# Nanobody design against an asterid glutathione peroxidase

The starting design was a 118-residue nanobody (VHH) set against a mostly loop-built surface of a glutathione peroxidase from asterids. All structures and binding effects here were computed, and none was measured.

Target sequence: MGATSSVSEKSVHEFTVKDCKNKDVDLSIYKGKVLLIVNVASKCGFTNANYTELTELYNRLKGQDFEILAFPCNQFLHQEPGTSEDTQNFVCERFRAEYPVFQKVRVNGQTAAPLYKFLKANSKSPYFGHSIKWNFTKFLVNKNGEVIQRYGTTTLPLAIEEDIKKALED

Starting binder: EVQLVESGGGLVQPGGSLRLSCAASDYTLSGSDAGWYRQAPGKGREFVAAISSYGSTTYADSVKGRFTISRDNSKNTVYLQMNSLRAEDTAVYYCAALILLRGPEMYWGQGTQVTVSS

A model of the two together, with the target as the first chain:
Amino acid sequence: MGATSSVSEKSVHEFTVKDCKNKDVDLSIYKGKVLLIVNVASKCGFTNANYTELTELYNRLKGQDFEILAFPCNQFLHQEPGTSEDTQNFVCERFRAEYPVFQKVRVNGQTAAPLYKFLKANSKSPYFGHSIKWNFTKFLVNKNGEVIQRYGTTTLPLAIEEDIKKALED
Amino acid sequence: EVQLVESGGGLVQPGGSLRLSCAASDYTLSGSDAGWYRQAPGKGREFVAAISSYGSTTYADSVKGRFTISRDNSKNTVYLQMNSLRAEDTAVYYCAALILLRGPEMYWGQGTQVTVSS
């Protein structure tokens, strides 16, 4: 048996995650919002470019039914060594981020967060089931909580803006 | 084919030093994040150190203050300077790097043995 588990959920809204203060957040609160879900790291070669553009993207779409959900992850060369509160402080102070940062999660392997198992299993072909390859992998989720697109590390956030606008129109 | 090749391992006494090197063939590492992992007998592979493309470093707590990761982009090489070596540092050391040929992927070297013994 491979490490990939069967996923029966149909929406990200069926999951509960932990915020940076370790409190439960039921993702059903995001019903009706387009989401960009991103695994993040503070010490990666892609950190500055991605966070700069995540902040700009957030600011351009502020006030619309859109949210960025950031999940710290230490699985890629251990480039996110601190706590999730350290990450939140880092991105707020250095990049003026106002979007939520959640508890650090694993995104690959048997102990991957249930949300990430769902995201991988529901990615569009050809990415169906594929492991997360690096920091700053992005998932676009529509207002019904369905995964509609996955973007690799080298696709910077502003390149996703048009896809987000299309999802907002639905 | 892109390969990562480690060198510099060997036998050393406690308190001694070694410098490991990791060179890439058929790929320029200057834009890549890279690091070192190690695996002791009967244990899983564990993180040792990493360096980003712009020089930011991280270290496992067990090696902080004793090991230094660095890079020399003119030589296409990443180094691990290991000082104050202890018996528990005995392991096969593996280089790892982000390679961007068909999207981001972590590549691994074959490993180099470090043995710390009187």

Numbering is sequential along each chain and follows no antibody scheme. The binder's framework residues Y37 and F47, together with A50, gathered around target L77. CDR1 residue D33 hydrogen-bonded to target Q79 and the G45 backbone, while CDR2 lay along target K43 to G45 and P81. CDR3 covered target F46, L77 and W134, and its E105 formed a salt bridge with target K133.

## 1. S56V/T58N/G103E/M106L

In CDR2, S56 grazed target K43, and T58 rested against K43 and P81. In CDR3, G103 had no lasting contact, and M106 lay against target L77 and W134. Due to these replacements, the predicted interaction was reinforced, and the mutant became the running best.

V56 settled against target K43, N58 added a hydrogen bond to the H78 backbone, and E103 reached K133. L106 kept the methionine's partners, and binder L100 met target F46. Added packing and the new bond may both have helped.

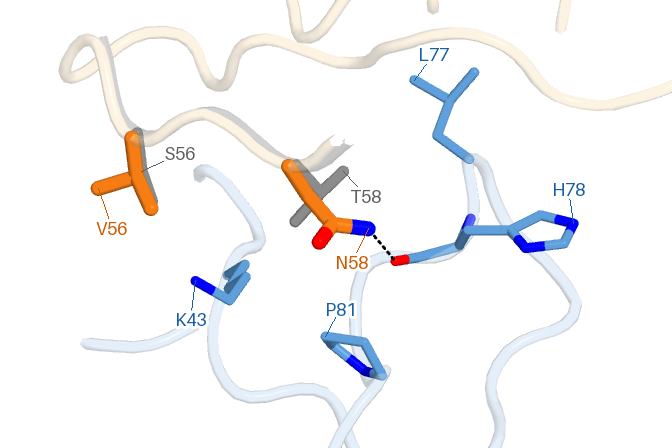
T58N and S56V near target K43, H78 and P81, with old side chains gray, new ones orange and target residues blue. In every panel, a dashed line is a polar contact in that particular model; a bond that most other predictions lack is treated as absent in the text.

## 2. D33T/A50E

D33 hydrogen-bonded to target G45 and Q79, and A50 in CDR2 touched L77. With D33T/A50E, predicted affinity fell sharply.

The mutant could not be placed reliably. Threonine may have failed to replace the aspartate's bonds, and glutamate probably brought unwelcome bulk and charge beside a leucine.

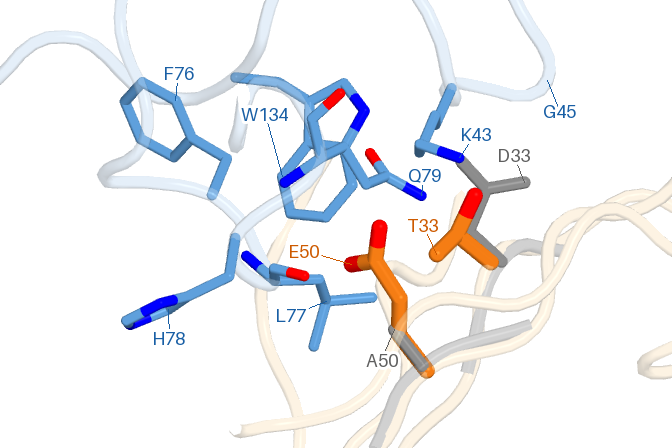
D33T and A50E laid onto the earlier pose, near target G45, L77 and Q79.

## 3. L100V/L106Y

These CDR3 leucines met hydrophobic target residues: L100 touched F46, and L106 touched L77 and W134. Adding L100V/L106Y was predicted to make binding much weaker.

V100 lost F46 and only brushed target T154. Y106 kept its partners and hydrogen-bonded to the L77 backbone, but binder P104 left W134. Valine was perhaps too short, and the tyrosine ring may have displaced the loop.

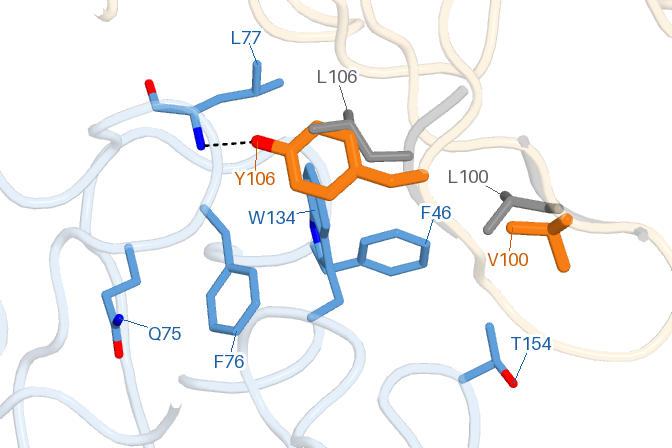
L106Y and L100V near target F46, L77, W134 and T154.

## 4. V56Y/L100Y

V56 leaned on target K43, and L100 on F46. Due to the tyrosines, the modelled interaction was undermined.

Y56 still met K43, while Y100 moved to target T154. Contacts appeared elsewhere, but binder D33 lost its bond to G45, N58 left K43, and L98 left F46. The larger rings seemed to shift the fit.

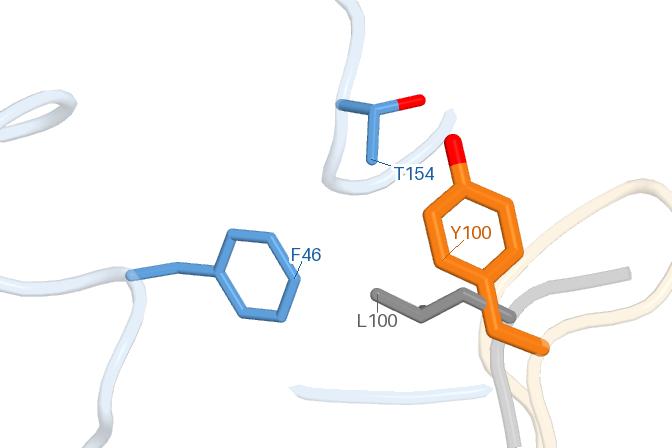
L100Y near target F46 and T154.

## 5. N58P/R102P

N58 touched target K43 and P81 and bonded to the H78 backbone. R102 in CDR3 lay against target Y127 and hydrogen-bonded to it. With both prolines, computed affinity fell steeply.

P58 only skimmed L77 and H78, and P102 held no contact. Despite gains elsewhere, binder D33, Y54 and V56 loosened from the target's K43 to G45 loop. Proline cannot donate hydrogen bonds and restricts the backbone, and either property could explain the loss.

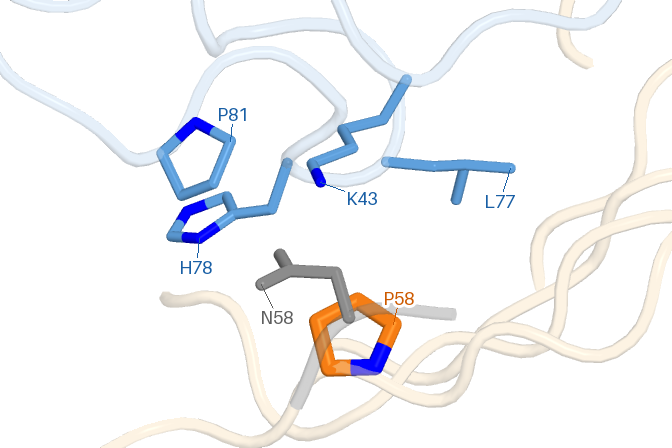
N58P near target K43, L77, H78 and P81.

## 6. L98A/L106M

In CDR3, L98 touched target F46 and W134, and L106 touched L77 and W134. Adding L98A/L106M was expected to make binding about the same, and the running best stood.

A98 retained W134, and M106 retained both partners. Binder P104 moved against F46 as positions 98 and 100 left it, possibly compensating for the smaller side chain.

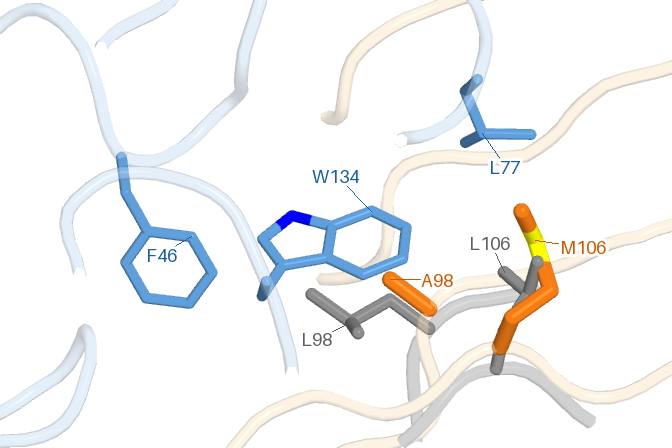
L106M and L98A near target F46, L77 and W134.

## 7. S52N/L100I

S52 in CDR2 sat loosely beside target K43, C44, G45 and Q79, while L100 touched F46. Due to S52N/L100I, the computed interaction was reinforced, giving a new running best.

N52 fitted along K43 to G45 and hydrogen-bonded to the K43 backbone. I100 kept F46 and added target T154, and binder D33 met W134. A compact amide appeared well suited to the exposed backbone, though isoleucine may have shared the credit.

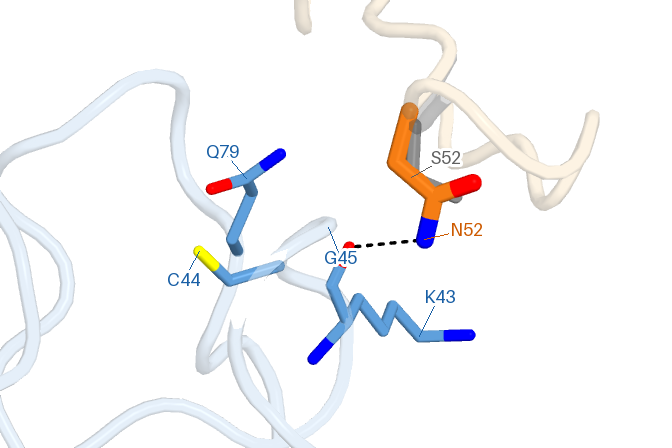
S52N near target K43, C44, G45 and Q79.

## 8. N52G/P104L

N52 held the target's K43 to G45 loop, and P104 in CDR3 rested on W134. With N52G/P104L, predicted affinity dropped a long way.

G52 lost the backbone bond and most contact. L104 reached target F46 and T153 as well as W134, which apparently did not offset losing the amide or the proline's rigidity.

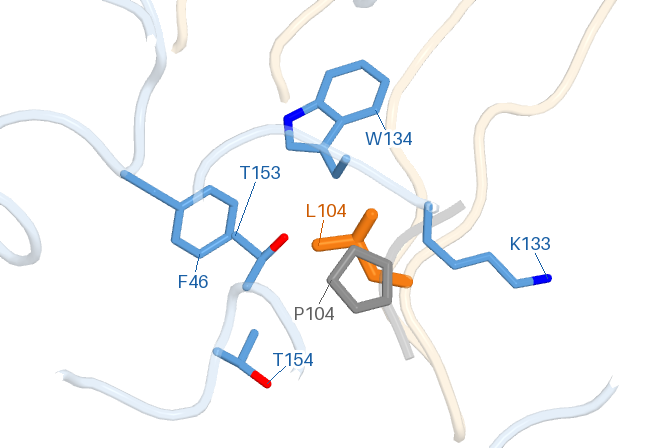
P104L near target F46, W134 and T153.

## 9. G35Y/N52L

G35 in CDR1 lay just within reach of target L77, and N52 bonded to the K43 backbone. Adding G35Y/N52L was predicted to weaken binding greatly.

No dependable binding arrangement emerged. Tyrosine may have crowded the space around L77, and leucine's side chain could not supply the amide's hydrogen bond.

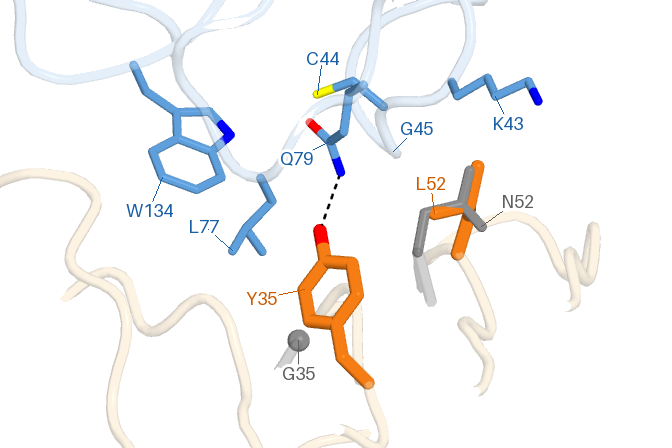
N52L and G35Y near target K43, G45 and L77.

## 10. N52S/V56S/I100L/E103G

These replacements restored starting residues. N52 and V56 engaged target K43, I100 touched F46 and T154, and E103 now only grazed Y127 and K133. Due to the reversions, the predicted interaction was undermined.

Both serines made only faint contact, L100 kept just F46, and G103 held nothing. Binder T57 gained a backbone bond to K43, but D33 left W134 and L98 left F46. Looser packing was the likely cost.

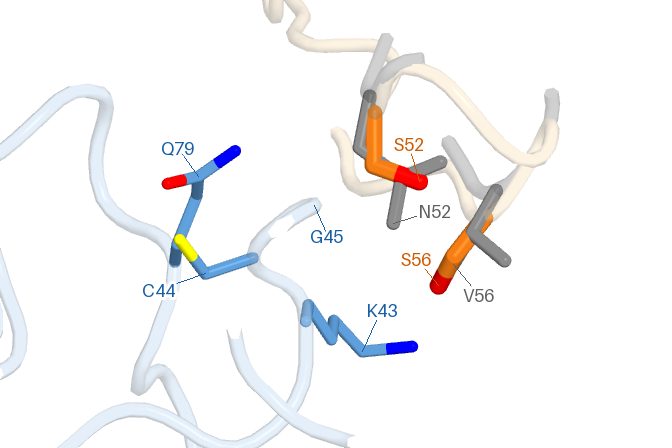
N52S and V56S near target K43, C44, G45 and Q79.

## 11. D33S/L106V

D33 bonded to target G45 and Q79 and touched W134, while L106 spanned L77 and W134. With D33S/L106V, modelled affinity fell sharply.

S33 kept Q79 and W134 but lost G45. V106 no longer reached L77, and binder L98 left F46. Both side chains were probably too short to bridge their partners.

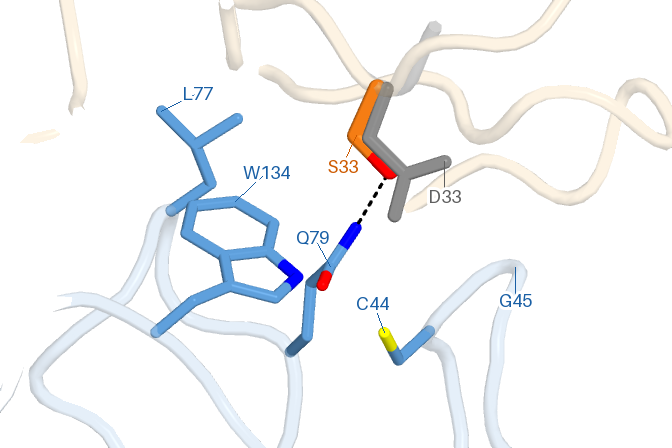
D33S near target G45, Q79 and W134.

## 12. G35S/L98H/P104Y/L106F

G35 skirted target L77. L98, P104 and L106 all touched W134, with L98 also on F46 and L106 on L77. Adding these replacements was expected to make binding far weaker.

The mutant's position on the target was too uncertain to assign contacts. Aromatic rings crowding around W134 were a plausible cause, though S35 could not be excluded.

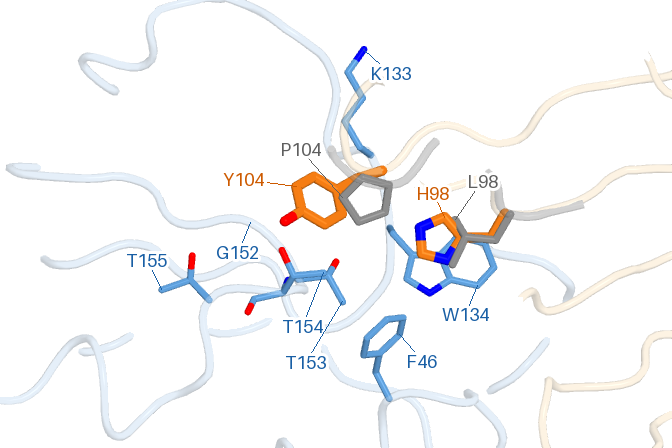
P104Y and L98H laid onto the earlier pose, near target F46, K133 and W134.

## 13. Y54Q/L98A

Y54 in CDR2 lay against target G45, and L98 against F46 and W134. Due to Y54Q/L98A, the predicted interaction was reinforced, and this mutant became the running best.

Q54 hydrogen-bonded to the G45 backbone, and A98 kept W134. Binder P104 gained F46, E103 gained G152, and E105 drew against K133. L98A had been part of a neutral pair in mutant 6, which hinted that glutamine mattered more, although the backgrounds differed.

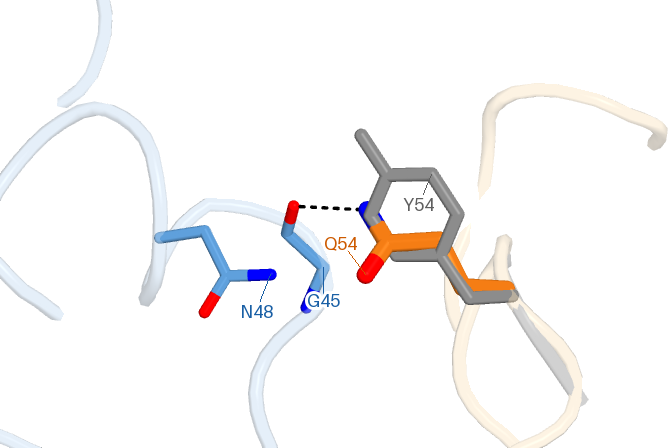
Y54Q near target G45 and N48.

## 14. N58T/E103G

N58 touched target K43 and P81 and bonded to H78. E103 by now lay against F128, G152 and T154 and hydrogen-bonded to T153 and T154. With N58T/E103G, computed affinity fell.

T58 kept only P81, and G103 had no persistent partner. Binder E105 lost its salt bridge, and D33 left W134. Removing polar anchors from both loops probably explained the decline.

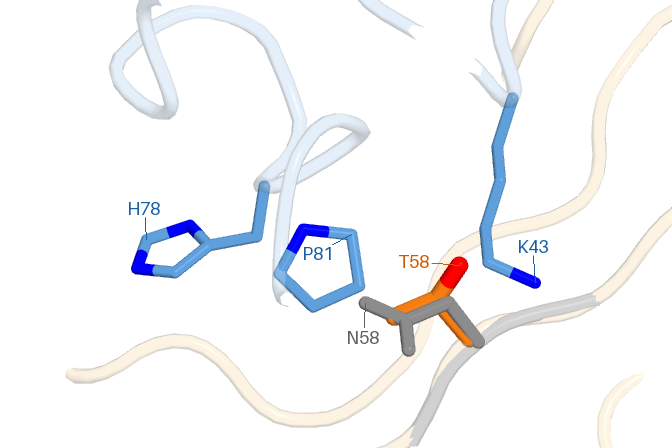
N58T near target K43, H78 and P81.

## 15. N52R/I100S

N52 bonded to the target K43 backbone, and I100 touched F46. Adding N52R/I100S was predicted to make binding much weaker.

R52 only grazed K43 to G45, and S100 lost contact. Binder Y37 gained a bond to the L77 backbone, but D33 and Q54 both lost theirs to G45. Arginine was probably too long, and poorly matched beside a lysine, while serine offered F46 little hydrophobic surface.

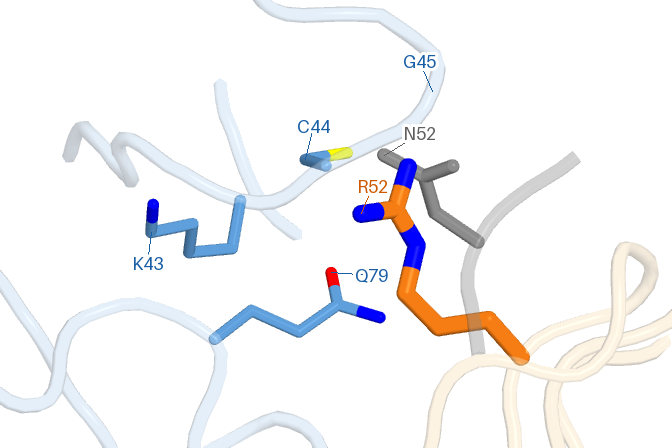
N52R near target K43, C44, G45 and Q79.

## The final design

Mutant 13 was the best overall, with a confidently modelled interface and far better predicted binding than the start. It carried S52N/Y54Q/S56V/T58N/L98A/L100I/G103E/M106L.

Final binder: EVQLVESGGGLVQPGGSLRLSCAASDYTLSGSDAGWYRQAPGKGREFVAAINSQGVTNYADSVKGRFTISRDNSKNTVYLQMNSLRAEDTAVYYCAAAIILREPELYWGQGTQVTVSS

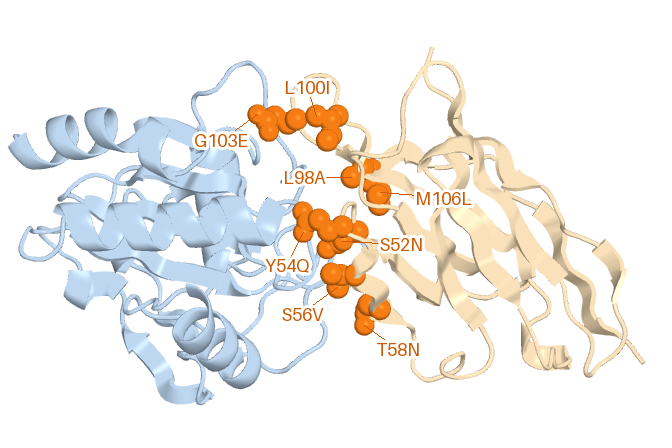
The final complex, with the target pale blue, the binder pale orange and side chains that differ from the start as orange spheres.

## What the target wants from a binder

Every mutant combined replacements, so preferences at single positions remain inferences. Along the target's K43 to G45 loop and H78 to P81, the predictions favored polar binder side chains able to reach backbone atoms: D33, N52, Q54 and N58, with V56 against K43.

Target F46, L77 and W134 suited modest hydrophobic groups: I100, P104, leucine or methionine at 106, and as little as alanine at 98, with Y37, F47 and A50 around L77. At the edge, binder E103 bonded to target T153 and T154, E105 paired with K133, and R102 met Y127.

The predictions disfavored mutants that introduced aromatic rings into CDR3, enlarged G35 or A50, replaced D33 or N52, shortened positions 100 or 106, or put prolines at 58 and 102.